# A nanobody against a Nevskiaceae glutaredoxin family protein

The surface that the starting nanobody covered was mainly a helical face of its target, a glutaredoxin family protein from Nevskiaceae. Acidic side chains crowded one end of this face, and small alanines and an arginine lay farther along. All structures and binding outcomes here were computed, and none came from experiment.

Target sequence: MATADFILLGRPECHLCEDFEAELRAHWPADGALQLRVADVDDRGEWRMRYGARIPVLLDADGEVALEGRFDLQRWQAVCARVQNRGG

Starting nanobody: QVQLVESGGGLVQPGGSLRLSCAASGFTLSDALNYWVRQAPGKGPEWLSHMNRGSDRAKYTDSVKGRFTISRDNAKNTLYLQMNSLKPDDTAVYYCVASLSLFDLRLYWGQGTQVTVSS

The predicted pose of the binder on its target:
Amino acid sequence: MATADFILLGRPECHLCEDFEAELRAHWPADGALQLRVADVDDRGEWRMRYGARIPVLLDADGEVALEGRFDLQRWQAVCARVQNRGG
Amino acid sequence: QVQLVESGGGLVQPGGSLRLSCAASGFTLSDALNYWVRQAPGKGPEWLSHMNRGSDRAKYTDSVKGRFTISRDNAKNTLYLQMNSLKPDDTAVYYCVASLSLFDLRLYWGQGTQVTVSS
């Protein structure tokens, strides 16, 4: 029913992925409009091939990379602003 | 009912120390993401530290790294923030915050405890 607006790709035991998720959740828009799916990059061969060495990777609804590596609040705010403008 | 209750705040001189406690009920802290956040007058929230699910590993923002230590006592279901070398700039209301599961994007906040660092 509800589709994910973002997919965060990582692995279990990936410390950088865990920290990225924690920071992303801390700064997630409070209005409940956006949905997040957390997924293992190894669940699909396409993901493993493209992103396996780059995790954590946050994909947007179009499948484009919105953020990767270390969480950057200013870049995340810019991503949220773009999504708001497209719906707007 | 999910509840987070902070305690341990107060008035302290520069260079002093305080230990904040956050008693959690209605969920298990070690299954959740746990954060300390502070908010100074007229400023937005500052996310100081987090401790990940099932882990003793913690991460800190640069402004408190080396001076503050987050820890968790799983038997007491209590999160702590040890604050050393306190500065006037550390004056704020300090909040315990939790994210309970992978599928729940809500953040659960305590009511906060005031820390004032002043001569």

Numbering runs sequentially along each chain, without an antibody scheme. The binder's CDR2 loop faced target H15, E18, D19, E21 and E23. CDR1 lay over target A22 and A26, while CDR3 met target R25, W28 and L36. A script chose the edits, always making them on the binder that was the best design so far.

## The acidic patch and neighboring alanines

The first variant, N52F with R57Y in CDR2, was predicted to be binding-neutral. Binder N52 had hydrogen-bonded to target D19, and R57 had formed salt bridges with E18 and D19. Now F52 packed on target E18 and E21, Y57 hydrogen-bonded to D19, and binder K59 moved its salt bridge from E23 to D19. These contacts may have offset the losses, but the starting design stayed.

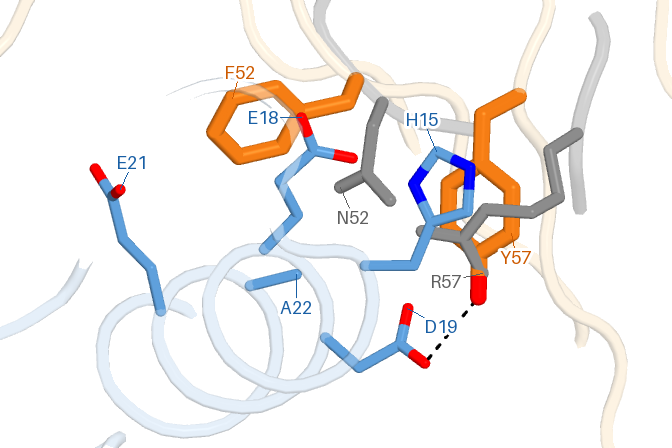
R57Y and N52F beside target H15, E18, D19, E21 and A22, with old side chains gray, new ones orange and target residues blue. The close-ups each come from a single predicted structure, whose polar contacts are dashed; the text goes by what most predictions agree on, which may be fewer bonds.

With Y35F in CDR1 and K59R in CDR2, the binder was expected to bind far more loosely. Lacking tyrosine's hydroxyl, F35 lost the hydrogen bond to target A22's backbone, and it no longer packed on A26. R59 paired with target D19 instead of E23. The pose shifted, so even these conservative edits had wide effects, though neither could be blamed alone.

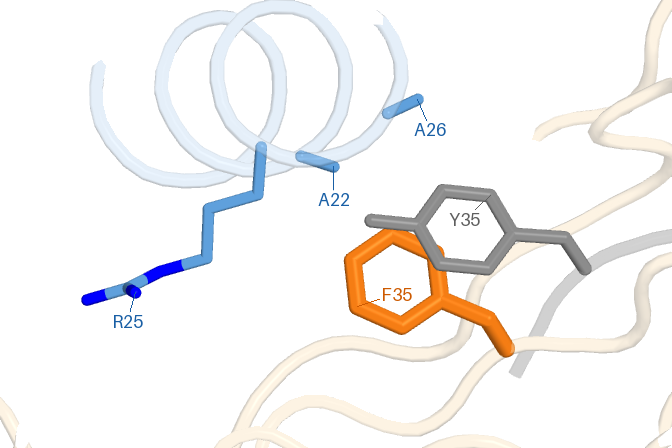
Y35F beside target A22, R25 and A26.

Modeling R57Y with D104R in CDR3 suggested severely impaired binding, and no reliable pose emerged. R57Y had been tolerated alongside N52F, which cast suspicion on the new arginine: binder D104 had grazed target R25, and a positive charge there could be repelled. The absence of F52 might also have mattered.

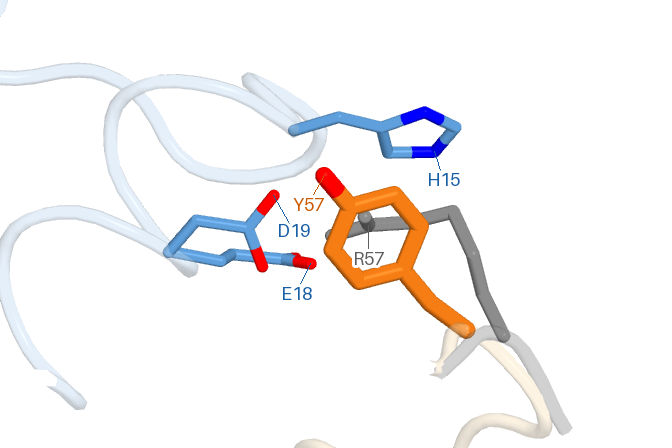
R57Y, laid onto the earlier pose, beside target H15, E18 and D19.

The N52F and R57L variant showed greatly reduced predicted binding, and its placement was uncertain. It differed from the first variant only in having leucine rather than tyrosine at 57. With F52 present, position 57 apparently needed something leucine lacked, perhaps a hydrogen-bond donor for target D19.

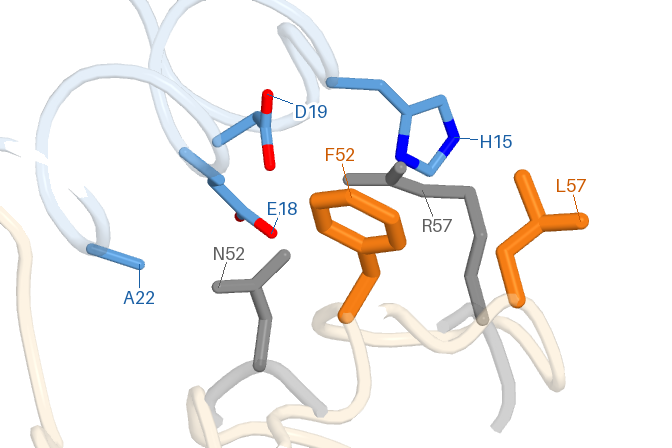
N52F and R57L beside target H15, E18, D19 and A22.

Combining N52R with the CDR3 edits S99I, L102K and D104T was a large predicted loss. Arginine might seem suited to the acids that binder N52 had touched, but the model found no convincing complex. The other edits all bordered target R25, where the added lysine may have been unwelcome.

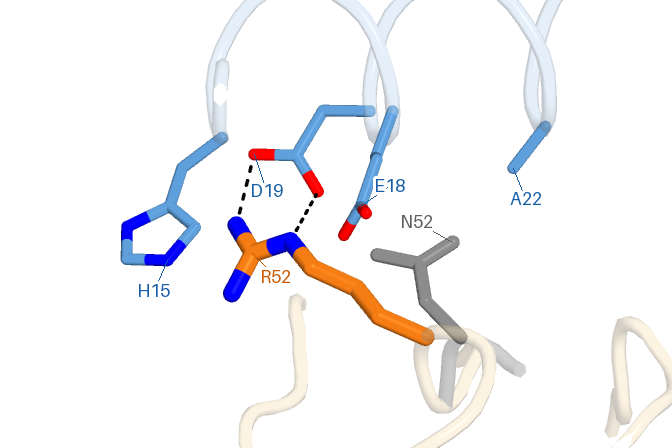
N52R beside target H15, E18, D19 and A22.

Once L33R, N52S, S101T and L107F were in place, computed binding was much weaker. The edits spanned all three loops: binder L33 had packed on target A22, N52 had bonded to D19, and S101 and L107 had lain by R25. Burying arginine against an alanine could be costly, but without a dependable pose the cause stayed open.

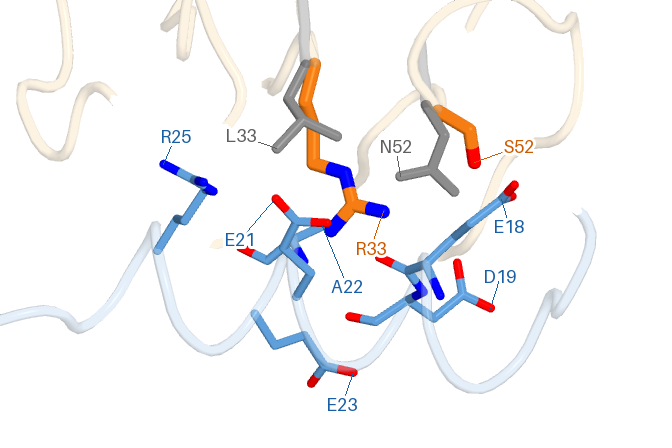
L33R and N52S, laid onto the earlier pose, beside target E18, D19, E21, A22, E23 and R25.

## Target R25 and the acids along the helix

Next came L102V and D104S in CDR3, which appeared in the model to enhance binding. V102 kept the backbone hydrogen bond to target R25 that leucine had made. S104 formed one too, where aspartate had only brushed R25. A small neutral residue may have let the loop's backbone settle against the arginine, although the edits were not separated. This became the best design so far.

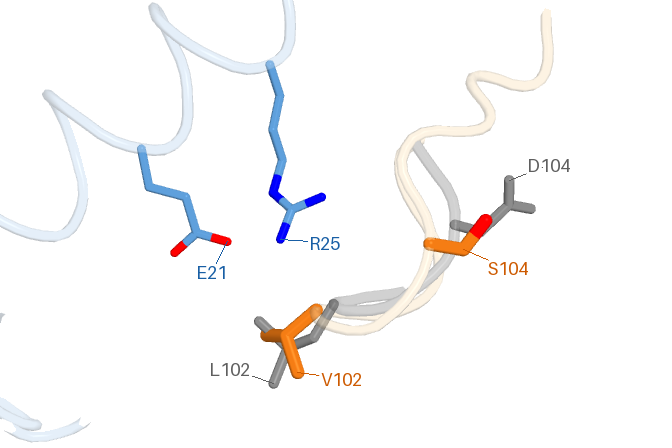
L102V and D104S beside target E21 and R25.

The N52D and V102E variant showed sharply reduced predicted binding. E102 retained the backbone bond to target R25. D52, however, lost asparagine's hydrogen bond to target D19 and placed a negative charge beside E18 and D19, while binder R57 lost its salt bridge to E18. Repulsion within the acidic patch was the likeliest explanation.

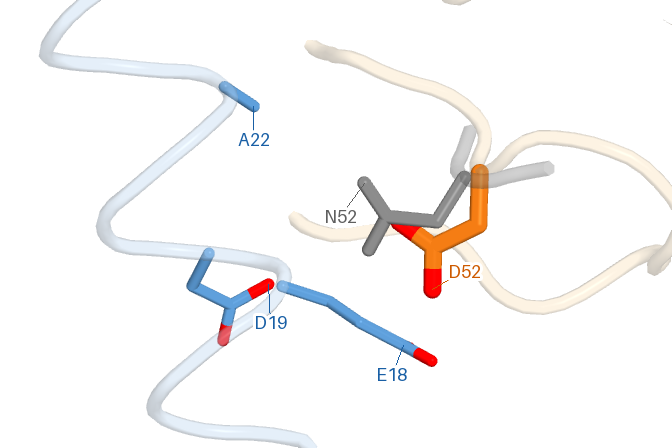
N52D beside target E18, D19 and A22.

Together, L33K, Y35S, R53I and R57V were a large predicted loss, leaving no trustworthy pose. The CDR1 edits replaced side chains that had packed on target A22. The CDR2 edits removed arginines that had paired with target E21, E18 and D19. Both packing and charge complementarity probably suffered.

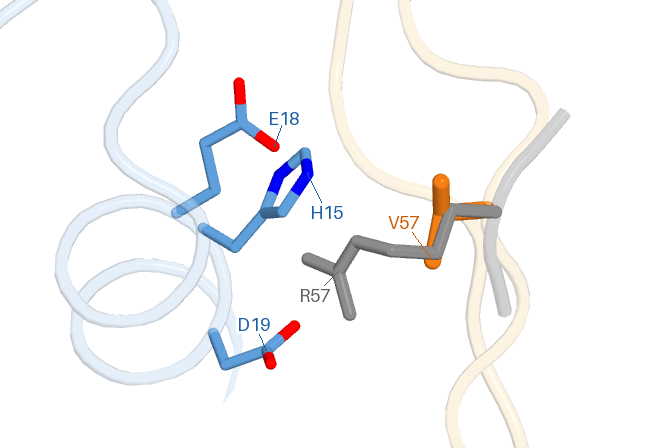
R57V, laid onto the earlier pose, beside target H15, E18 and D19.

With H50K, N52Y, R53D and S99E, the binder was expected to hold the target far more loosely, and it could not be placed reliably. Binder H50 and N52 had both hydrogen-bonded to target D19, and R53D put an acid where arginine had paired with E21. Any benefit from an acid at 99, near target R25, was not apparent.

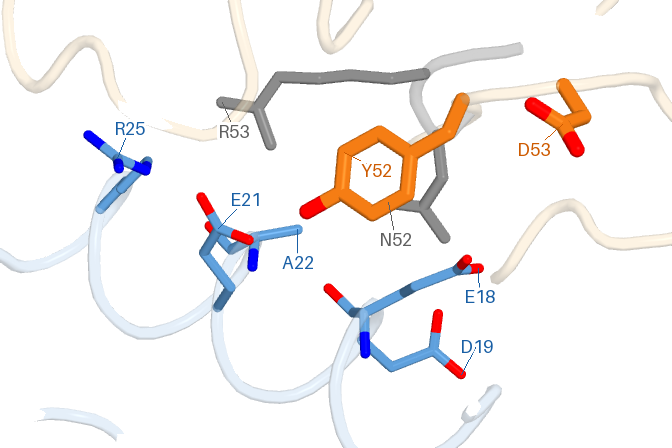
N52Y and R53D, laid onto the earlier pose, beside target E18, D19, E21, A22 and R25.

Modeling N52H with the CDR3 edits S99V, S101G and L105S pointed to enhanced binding. H52 packed on target H15 and E18 and hydrogen-bonded to both E18 and D19, plausibly because its ring offers polar groups and a flat surface together. V99 packed on target R25, which serine had scarcely reached. G101 made no lasting contact, and S105 gave up leucine's packing on target W28 and L36.

The pose also shifted: binder Y35 lost its bond to target A22's backbone, and R53 left E21 to bond with E18 through the backbone. No single edit could claim the gain, and all four were carried forward.

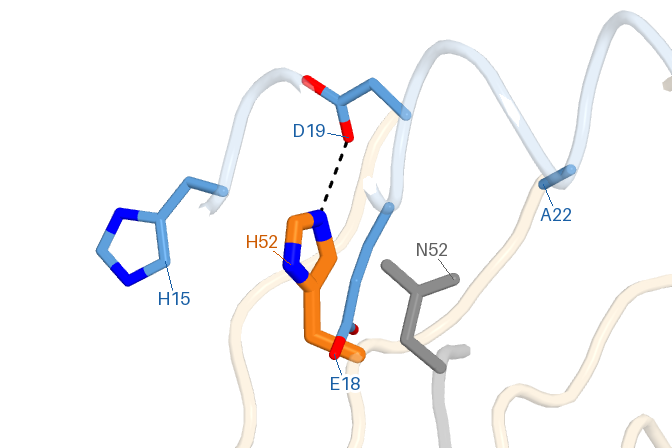
N52H beside target H15, E18, D19 and A22.

## The middle of the helix

The variant with Y35L in CDR1 and S105K in CDR3 showed improved predicted binding and became the best design so far. Binder Y35 had packed on target A22, R25 and A26, whereas L35 touched only A22. K105, like the serine before it, was marginal, just reaching target L36. Binder S104 regained its backbone bond to R25, perhaps because leucine left more room, but the contacts did not fully explain the gain.

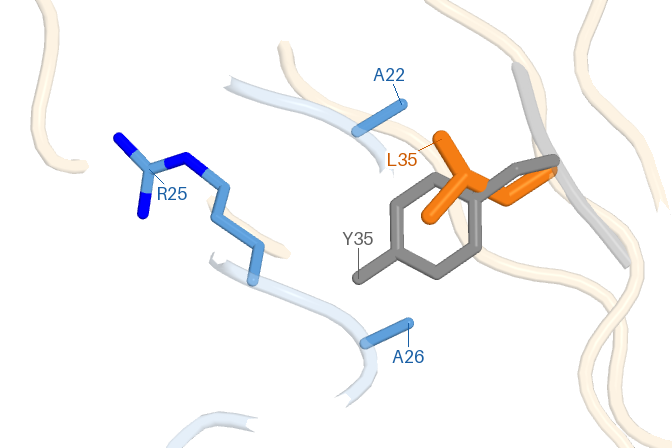
Y35L beside target A22, R25 and A26.

L35Y with H52R was a large predicted loss. Tyrosine again reached target A26, and R52 formed a salt bridge with D19, but histidine's hydrogen bonds and its packing on E18 were gone. Binder R57 also came away from target H15, and V99 from R25. The fit of H52 may have been worth more than a full positive charge, though the tyrosine could have contributed.

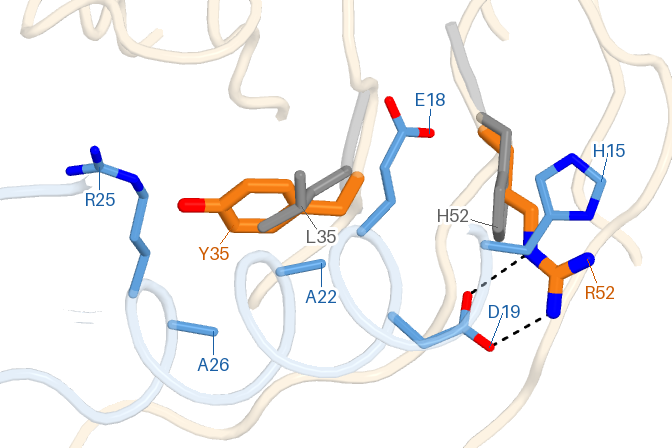
H52R and L35Y beside target H15, E18, D19, A22, R25 and A26.

Once L35Y, H52S, S55G and L107E were introduced, computed binding was far weaker and the pose unresolved. Serine was probably too short to replace binder H52 across target H15, E18 and D19. However, tyrosine had also returned over A22, and the peripheral edits, at 55 in CDR2 and 107 near target R25, could not be cleared.

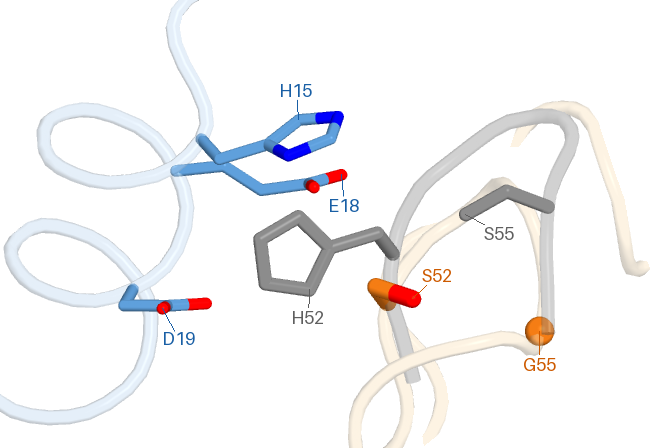
H52S and S55G beside target H15, E18 and D19.

## The loop and strands beside the helix

F103Y with K105S, both in CDR3, appeared to leave modeled binding about the same. Binder F103 had packed on target G10, R11, P12, V38, A39 and D40. Tyrosine added a hydrogen bond to D40 but lost G10 and R11, while S105 bonded to target R25 as S104 let go. These exchanges seemed to balance, and F103 and K105 stayed.

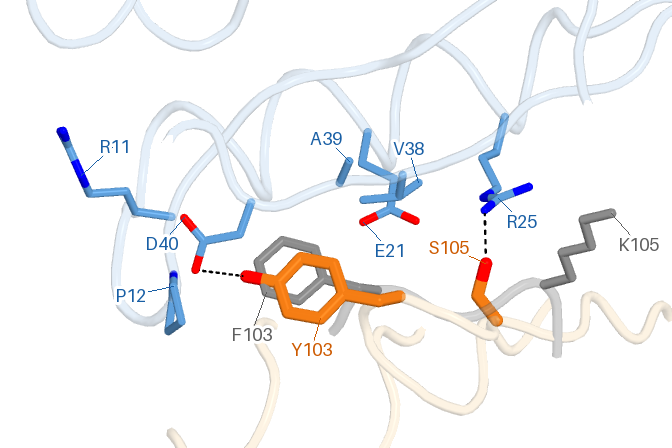
F103Y and K105S beside target R11, P12, E21, R25, V38, A39 and D40.

## The helix under CDR1 and CDR2

The L33N and R57V variant showed greatly reduced predicted binding, with no credible pose. Binder L33 had packed on target E21 and A22, and R57 by now only packed on H15. Polar asparagine may have covered the alanine poorly, and short valine may have missed the histidine while removing positive charge near the acids.

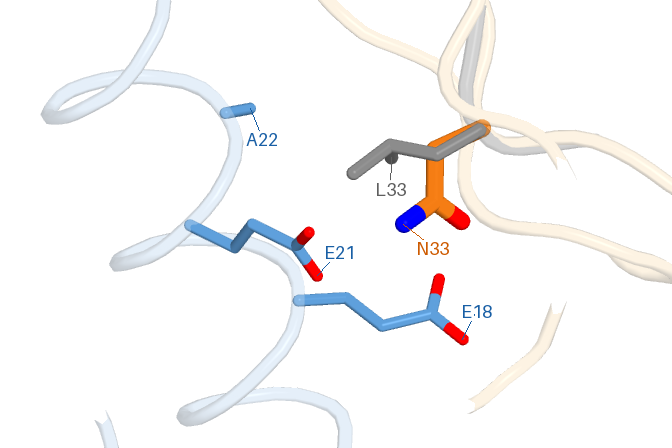
L33N, laid onto the earlier pose, beside target E18, E21 and A22.

H52R, R57H, V99E and L107E together were a large predicted loss, again without a settled pose. They replaced the binder residues packing on target H15 and put acids near R25, one in place of V99's nonpolar contact. Pairing opposite charges on paper apparently did not make up for the disturbed fit.

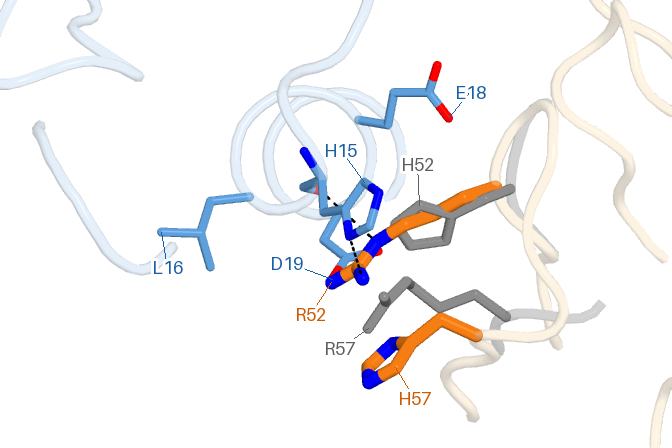
H52R and R57H beside target H15, L16, E18 and D19.

With L35M and H50K, the binder was expected to bind much more loosely, and its position was indeterminate. Binder L35 and H50 had both packed on target A22, and H50 had also hydrogen-bonded to D19. Longer, more flexible side chains may have fitted this close contact poorly, despite lysine's complementary charge.

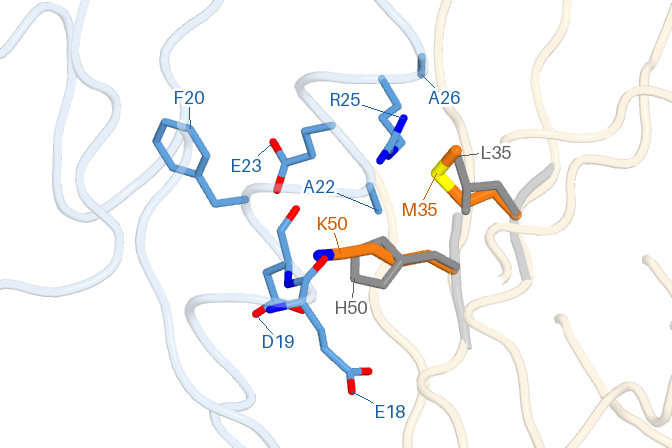
H50K and L35M, laid onto the earlier pose, beside target E18, D19, F20, A22, E23, R25 and A26.

## The whole interface

The best design overall carried Y35L, N52H, S99V, S101G, L102V, D104S and L105K. It was predicted to bind far better than the start, with a confidently modeled interface.

Final nanobody: QVQLVESGGGLVQPGGSLRLSCAASGFTLSDALNLWVRQAPGKGPEWLSHMHRGSDRAKYTDSVKGRFTISRDNAKNTLYLQMNSLKPDDTAVYYCVAVLGVFSKRLYWGQGTQVTVSS

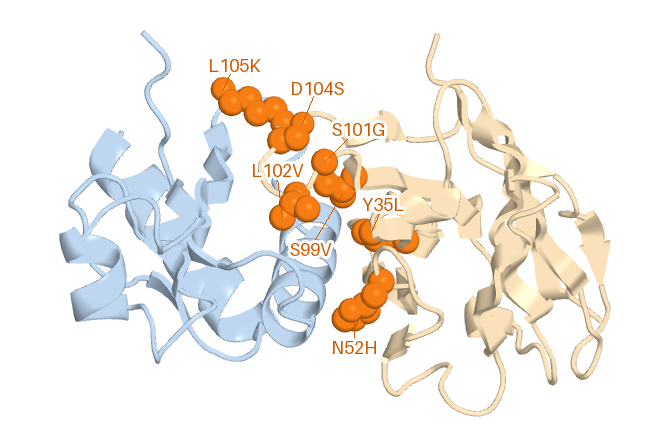
The final complex, with the target pale blue, the binder pale orange and side chains that differ from the start as orange spheres.

At the target's acidic patch, the predictions favored neutral hydrogen-bonding rings flanked by positive charges. Binder H50 and H52 bonded to target D19, with H52 also reaching E18. R53 paired with target E18, K59 paired with E23, and R57 packed on H15. Over the target's alanines, they favored nonpolar packing: binder L33 and L35 on A22, and framework V37 and W47 on A26.

At target R25, the favored design used compact, neutral residues, with binder V99 packing and S104 providing a backbone hydrogen bond. An aromatic ring at binder 103, either phenylalanine or tyrosine, suited the patch around target P12 and V38 to D40.

The predictions disfavored variants with acids facing the acidic patch, lysine at 50, arginine at 52, polar or charged residues at 33, aliphatic residues at 57, or new charges at 99, 102, 104 or 107. Because edits always came in groups, these are warnings about combinations more than rules for single residues. Overall, the models favored close fit and well-placed hydrogen bonds over simply adding opposite charge.